User: What chemical problem does a binder face on this bacterial HTH arsR-type domain-containing protein?

Target: MIDKLFGSKNAGHILLYLYHYGEAHPRGIAKGLGISLSSVQNQLGRFEDTGVVVSKLIGNVRIYFFNGKFPITKHLLEILKIIHSSMSNEDKEELFRERLRPRRPGKPVIGRGQDD

Starting 93-residue minibinder: SLSKLSREKLVEALEIIIEAVEELPFGDEEAREEFIEALKSLQEAIKNGDDEEDILEAIQEVVKKAQKFMKDNPNAEEVGMLLAVFLDLLAAQ

Predicted structure:
């Protein structure tokens, strides 16, 4: 169903992951959501093409985050905020694998002690 | 399962999508109204706590109308993204 609109049913989960952590590396997203790296990279590319998401290189690591200057991003962030606030702690732990990296608190999951 | 609080938030999220569809310049007005009508029907089904089968039927109608609207309005990709995000996250509830 969602695939017919975007070609992937993981779009919402990737964006919600980015909302939850603020920024993320594609490998961290893939591991956190339990989906393929190629699927994550394809979706991030689509989001970047629309302007909703942007990226930057920090060293050799590409970090993705929301483009706060793009008008449609406001509507998207409002929806993500509403959905995120409706999730129980159990739902968040299940979706985001809250125990992804215990040794690098406060940062998005980007290869921190959740390299597994 | 949807709590009353969760249902109210999902209804609120659908209102944002409806506003975005209404704000799009140009396009087939009949397809736009049919899409908005489908969105409102889904919103009402969630608000009333209708069973899963009725909500799935409403979702199918929303997708059908969205595809028709986006086919006739190629600049509506942003609304399709909002809807896909909502539907993906609703399925996780």
């Amino acid at each position: 169903m969602i695939d017919k609109l975007f070609g992937s049913k993981n779009a919402g989960h990737i964006l919600l992951y980015l909302y939850h952590y603020g920024e993320a590396h594609p490998r961290g997203i893939a591991k956190g959501l339990g989906i393929s790296l190629s699927s994550v990279q394809n979706q991030l590319g689509r989001f970047e093409d629309t302007g909703v998401v942007v990226s930057k290189l920090i060293g050799n690591v590409r970090i993705y985050f929301f483009n706060g200057k793009f008008p449609i991003t406001k509507h998207l962030l409002e929806i993500l905020k509403i959905i995120h606030s409706s999730m129980s702690n159990e739902d968040k732990e299940e979706l985001f694998r809250e125990r992804l990296r215990p040794r690098r608190p406060g940062k998005p999951v980007i290869g921190r002690g959740q390299d597994d | 399962s949807l709590s009353k609080l969760s249902r109210e938030k999902l209804v609120e999220a659908l209102e944002i999508i409806i506003e975005a569809v209404e704000e799009l310049p140009f396009g087939d007005e009949e397809a736009r109204e049919e899409f908005i009508e489908a969105l409102k029907s889904l919103q009402e089904a969630i608000k009333n706590g209708d069973d899963e089968e009725d909500i799935l039927e409403a979702i199918q109608e929303v997708v059908k109308k969205a595809q028709k609207f986006m086919k006739d309005n190629p600049n509506a990709e942003e609304v399709g993204m909002l809807l896909a995000v909502f539907l993906d996250l609703l399925a996780a509830q």

Advisor: It has to cover a largely greasy, helical surface while accommodating the polar groups scattered through it. The target offers hydrophobic F6, F47, I72, L76, I79 and I82, alongside H75 and the backbone around G12. The starting binder meets it with helices 1, 3 and 4. Every structure and effect described here is a computational prediction, unconfirmed by experiment.

User: What does L10->I + I16->M do?

Advisor: It comes out behind the starting design in the prediction, with no reliable pose. In binder helix 1, L10 has no lasting target contact, whereas I16 rests against target H75, E78 and I79. Flexible methionine may fit there less well, though either substitution could be responsible.

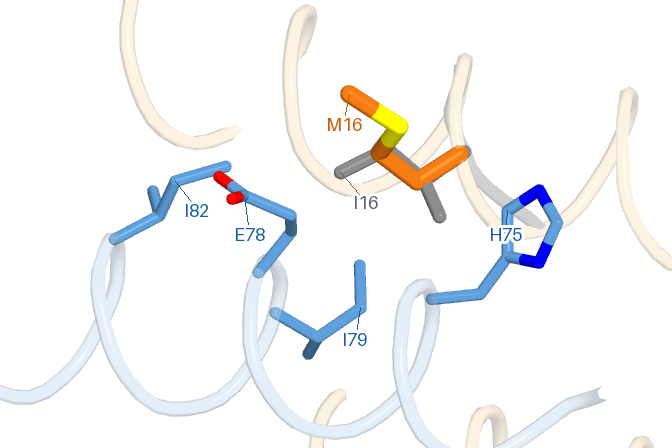
I16->M near target H75, E78, I79 and I82, with the old side chain gray, the new one orange and target residues blue. Only one of the repeated predictions is pictured each time, with dashes for its possible hydrogen bonds; a bond that most other predictions lack is treated as absent in the text.

User: And I59->V + L87->I?

Advisor: The pair is predicted to be neutral. Shortening position 59 in helix 3 gives up target M1, while position 87 in helix 4 leaves target I2 and only grazes F6. Neither original contact seems essential.

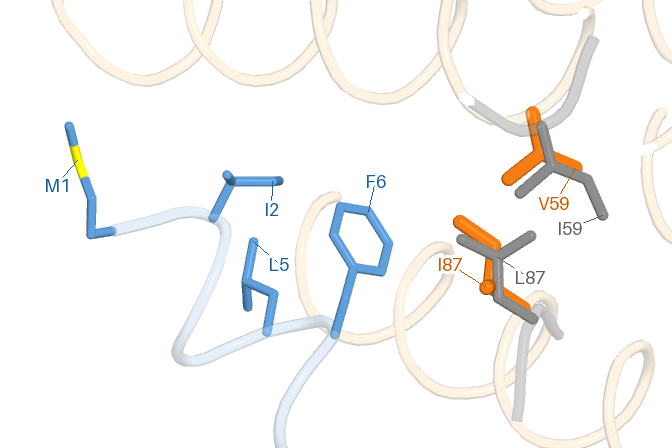
L87->I and I59->V near target M1, I2, L5 and F6.

User: How does E12->A + L83->N fare?

Advisor: Predicted affinity is lower, and the binder finds no dependable placement. Binder E12 originally lies against target I82, and binder L83 against target L5. Shortening one and making the other polar plausibly removes useful nonpolar surface.

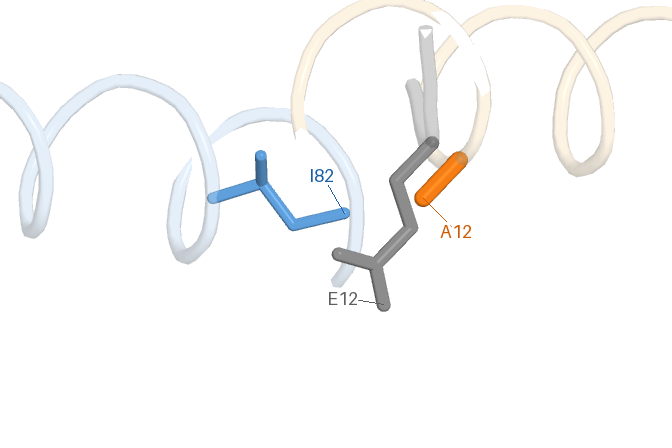
E12->A beside target I82.

User: What about E77->S?

Advisor: The prediction is essentially unchanged. This helix 4 position goes from brushing target F6 to brushing T50. Binder M81 gains target L15, while binder V85 and L89 lose target L76 and G12, respectively, so the rearrangements may cancel.

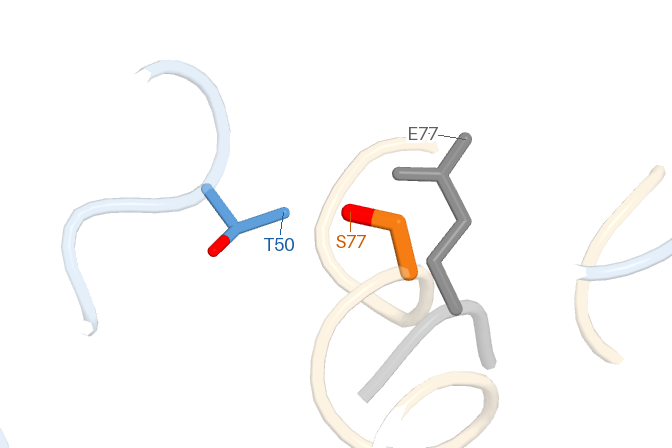
E77->S beside target T50.

User: What happens with L82->T + A84->I?

Advisor: It is predicted to be deleterious, leaving the pose uncertain. Binder L82 normally sits among target H75, L76 and I79, and binder A84 against target F6. Threonine may underfill the first site, and two new beta-branched residues may strain helix 4.

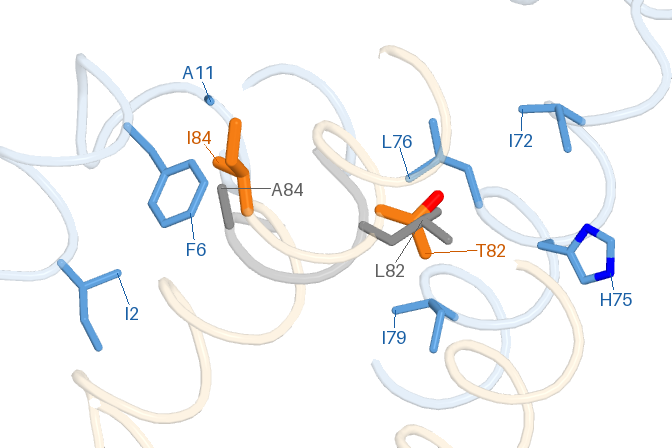
L82->T and A84->I near target I2, F6, A11, I72, H75, L76 and I79.

User: And E78->L?

Advisor: It comes out level with the running best. Leucine keeps the glutamate's contact with target I72 and adds T50 and F70, while binder L5 reaches target S86. The wider coverage brings no predicted gain.

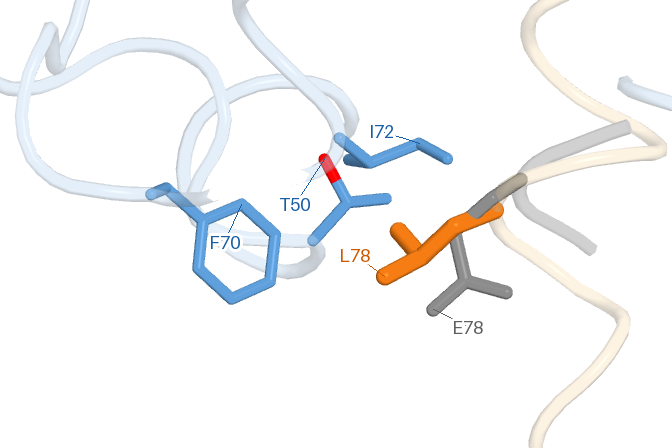
E78->L near target T50, F70 and I72.

User: What does V63->I + E77->Q change?

Advisor: Predicted affinity stays about the same. The larger isoleucine still meets target M1, and glutamine grazes target T50 instead of F6. Binder L89 loses target G12 at no evident cost.

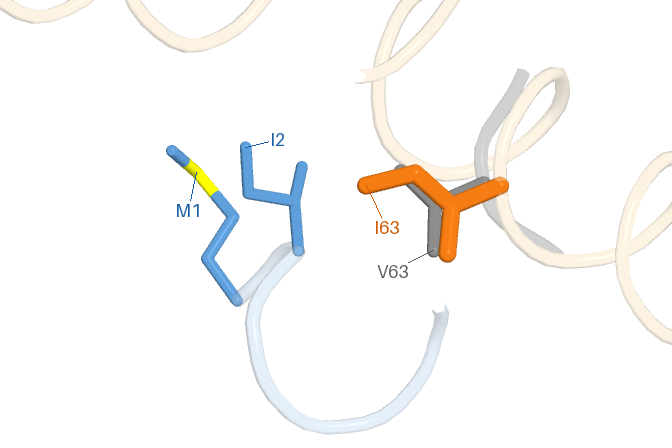
V63->I near target M1 and I2.

User: How about Q60->F + E78->Q?

Advisor: This variant is predicted to be neutral. The aromatic ring at binder position 60 fails to keep the contact with target M1. Binder Q78 lies against target I72 as glutamate does, suggesting that the charge is dispensable here.

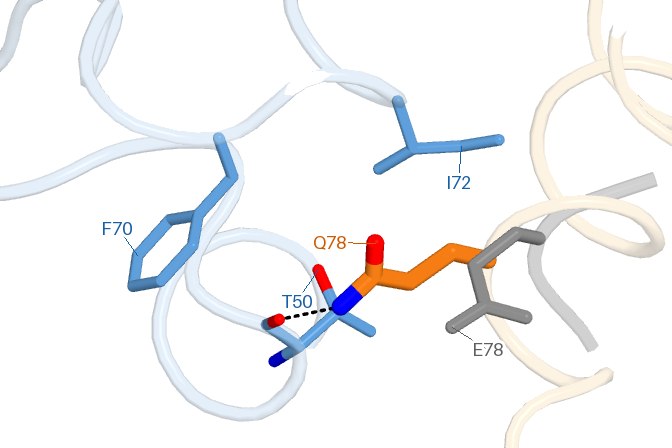
E78->Q near target T50, F70 and I72.

User: And I16->N + D88->S?

Advisor: It falls behind in the prediction, with no trustworthy pose. Asparagine puts a polar amide where binder I16 meets target H75, E78 and I79. Serine removes the carboxylate of binder D88, which touches target I2 and hydrogen-bonds to the backbone of G12 and H13. Either loss could matter.

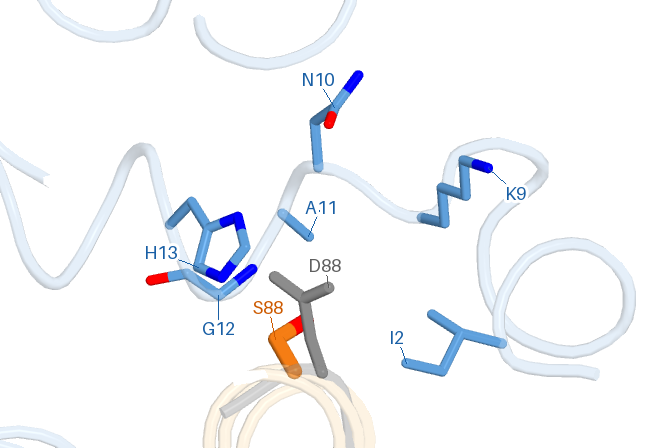
D88->S, laid onto the earlier design's pose, near target I2 and K9 through H13.

User: What comes of E23->K + M81->L?

Advisor: There is little predicted difference. Lysine gives up binder E23's hydrogen bond to target H75. Leucine keeps the methionine's contacts with target F6, F47 and V52 but loses T50. The starting design remains the running best.

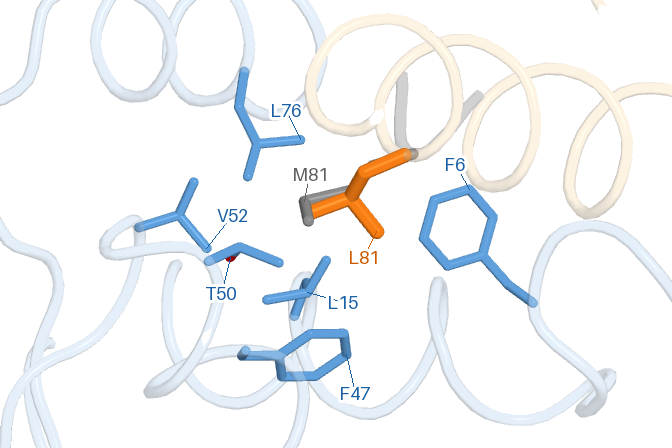
M81->L near target F6, L15, F47, T50, V52 and L76.

User: What about A84->Q + D88->E?

Advisor: It comes out ahead in the prediction and becomes the running best. Where alanine meets only target F6, glutamine also reaches I2 and A11 and hydrogen-bonds to the S8 backbone. Binder E88 keeps target I2 and the G12 backbone bond, loses the H13 bond and gains K9. Binder E77 also forms a salt bridge with target R46. Longer polar side chains seem to suit this exposed backbone, though their contributions cannot be separated.

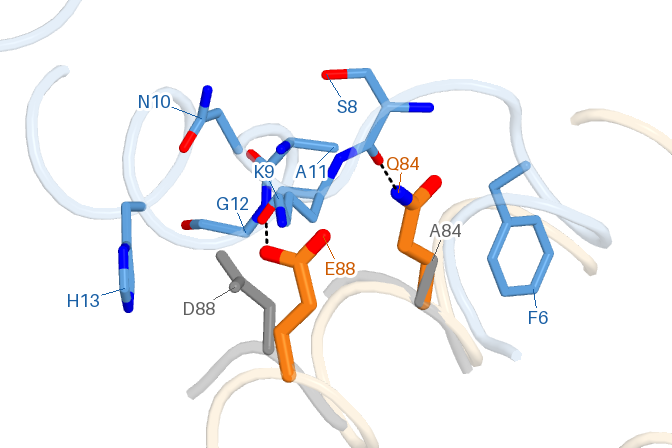
D88->E and A84->Q near target F6 and S8 through H13.

User: How does E78->L do on this background?

Advisor: Here predicted affinity is lower. Binder E78 now touches both target F70 and I72, so leucine adds only T50. The contacts do not explain the drop, but a substitution that is neutral in one design can evidently cost in another.

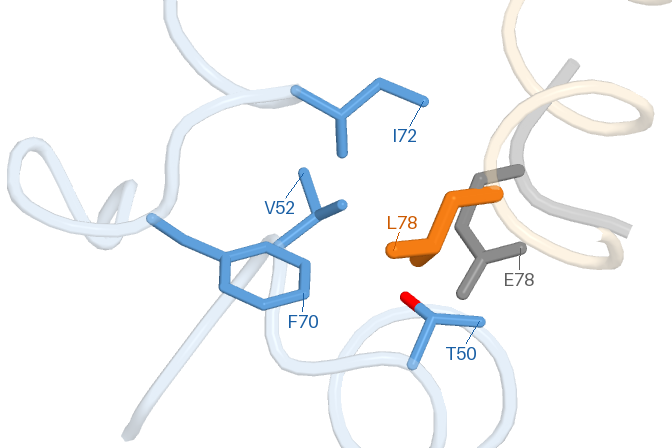
E78->L near target T50, V52, F70 and I72.

User: And A20->V + Q84->L?

Advisor: The combination is predicted to be deleterious. Binder position 20 stays against target H75, but binder I16 and E23 lose that residue. Leucine at 84 keeps target F6 and A11 while losing I2 and the S8 backbone bond, and the salt bridge to target R46 disappears. Crowding at the histidine or the missing amide could outweigh the packing gained elsewhere.

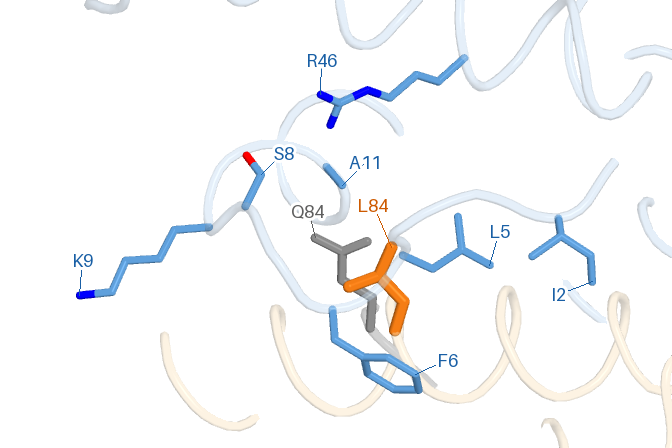
Q84->L near target I2, L5, F6, S8, K9, A11 and R46.

User: What does M81->V do?

Advisor: It is predicted to be beneficial and is carried forward. Valine keeps target F47 and gains L76, giving up L15, T50 and V52. Binder L2 reaches target H13 and binder E88 reaches target A11, although the R46 salt bridge goes. A compact side chain may let helix 4 settle better than methionine or leucine does.

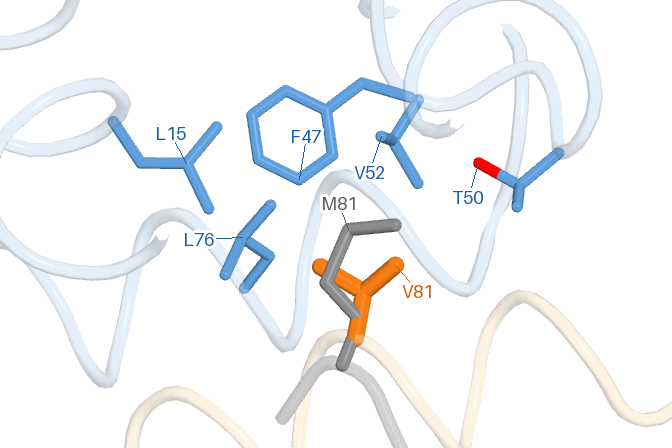
M81->V near target L15, F47, T50, V52 and L76.

User: How does E19->R + A66->Y fare?

Advisor: Predicted affinity is much higher, making this the running best. Binder position 19 only skims target H75 with either charge. In helix 3, tyrosine reaches target F6, where alanine has no stable contact. Aromatic packing is a plausible explanation, but the charge reversal could contribute too.

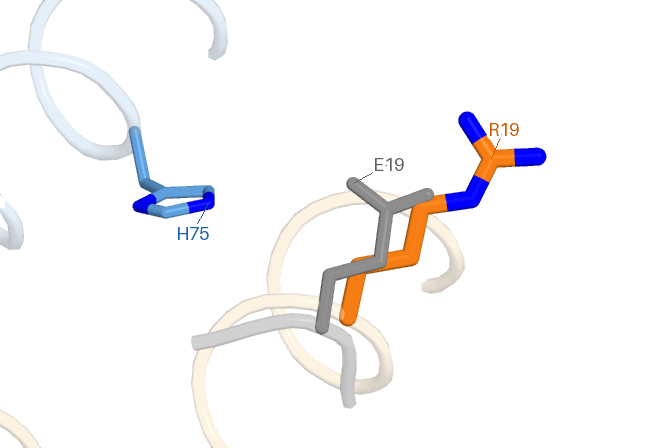
E19->R beside target H75.

User: What about V85->H?

Advisor: It comes out behind in the prediction. Valine lightly touches target G12, L15, L76, I79, L80 and I83. Histidine presses against L15, F47, T50, V52 and L76 and hydrogen-bonds to T50, but the binder shifts, and its A20 and E23 lose target H75. The polar ring may be too bulky for this greasy hollow.

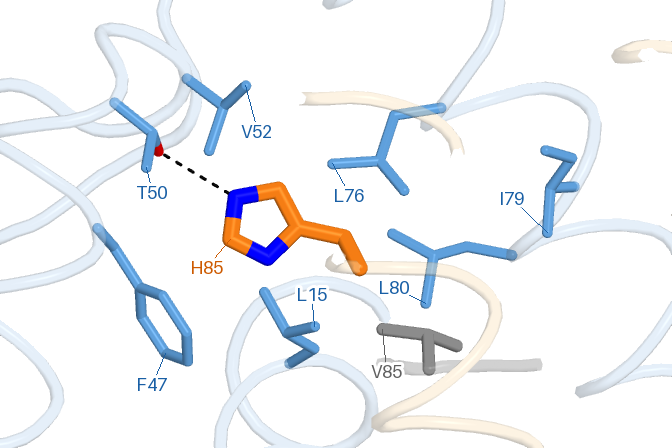
V85->H near target L15, F47, T50, V52, L76, I79 and L80.

User: And E12->F + L83->W?

Advisor: It is predicted to be strongly deleterious, and no credible pose emerges. In the running best, binder E12 meets target I82 and binder L83 meets target F6. Large rings may not fit there. Smaller replacements at this pair also fare poorly, suggesting that at least one position needs a close match.

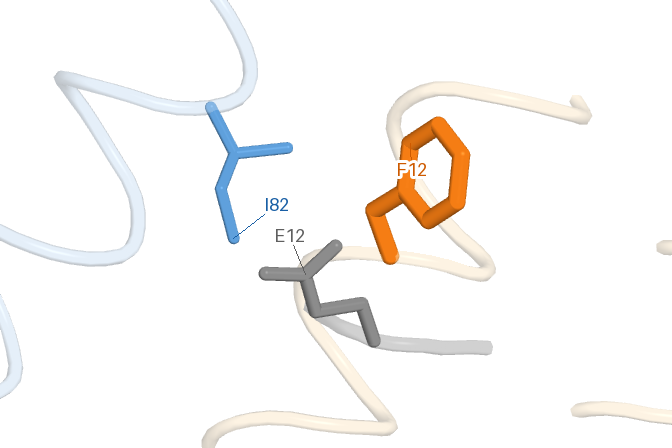
E12->F beside target I82.

User: What happens with G80->N?

Advisor: Predicted affinity is lower, so the running best stands. Glycine in helix 4 just brushes target F6 and R46, whereas asparagine leans on F6 and hydrogen-bonds to R46. However, binder E88 loses its bond to the target N10 backbone, so the added side chain may nudge the helix out of place.

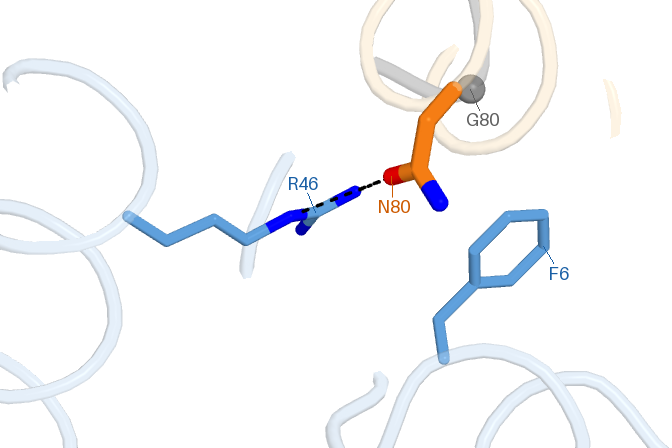
G80->N near target F6 and R46.

User: Which design is best overall?

Advisor: The one carrying E19->R + A66->Y + M81->V + A84->Q + D88->E, which comes out far ahead of the start, with a confidently predicted interface.

Its sequence is: SLSKLSREKLVEALEIIIRAVEELPFGDEEAREEFIEALKSLQEAIKNGDDEEDILEAIQEVVKKYQKFMKDNPNAEEVGVLLQVFLELLAAQ

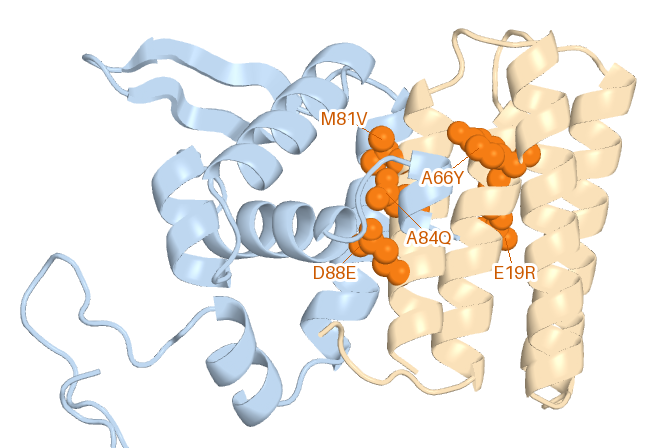
The final complex, with the target pale blue, the binder pale orange and side chains that differ from the start as orange spheres.

User: What does this target want from a binder?

Advisor: The predictions favor well-fitted hydrophobic packing beside polar groups that reach the target's backbone. Binder I16 and L82 cover the target surface around H75, L76 and I79, with binder E12 against target I82. Binder Y66 and L83 meet target F6, and compact valines suit binder positions 81 and 85. Long, polar Q84 and E88 hydrogen-bond to the target backbone at S8 and N10 through G12. Much of this evidence comes from paired substitutions, so individual roles remain inferences.

The predictions disfavor asparagine at binder position 80, histidine at 85, leucine at 78 in the improved background, and either shrinking or enlarging 12 and 83 together. They also caution against replacing binder I16 or L82. Contacts with target M1 appear expendable, and a new hydrogen bond is a poor trade if it unsettles the surrounding fit.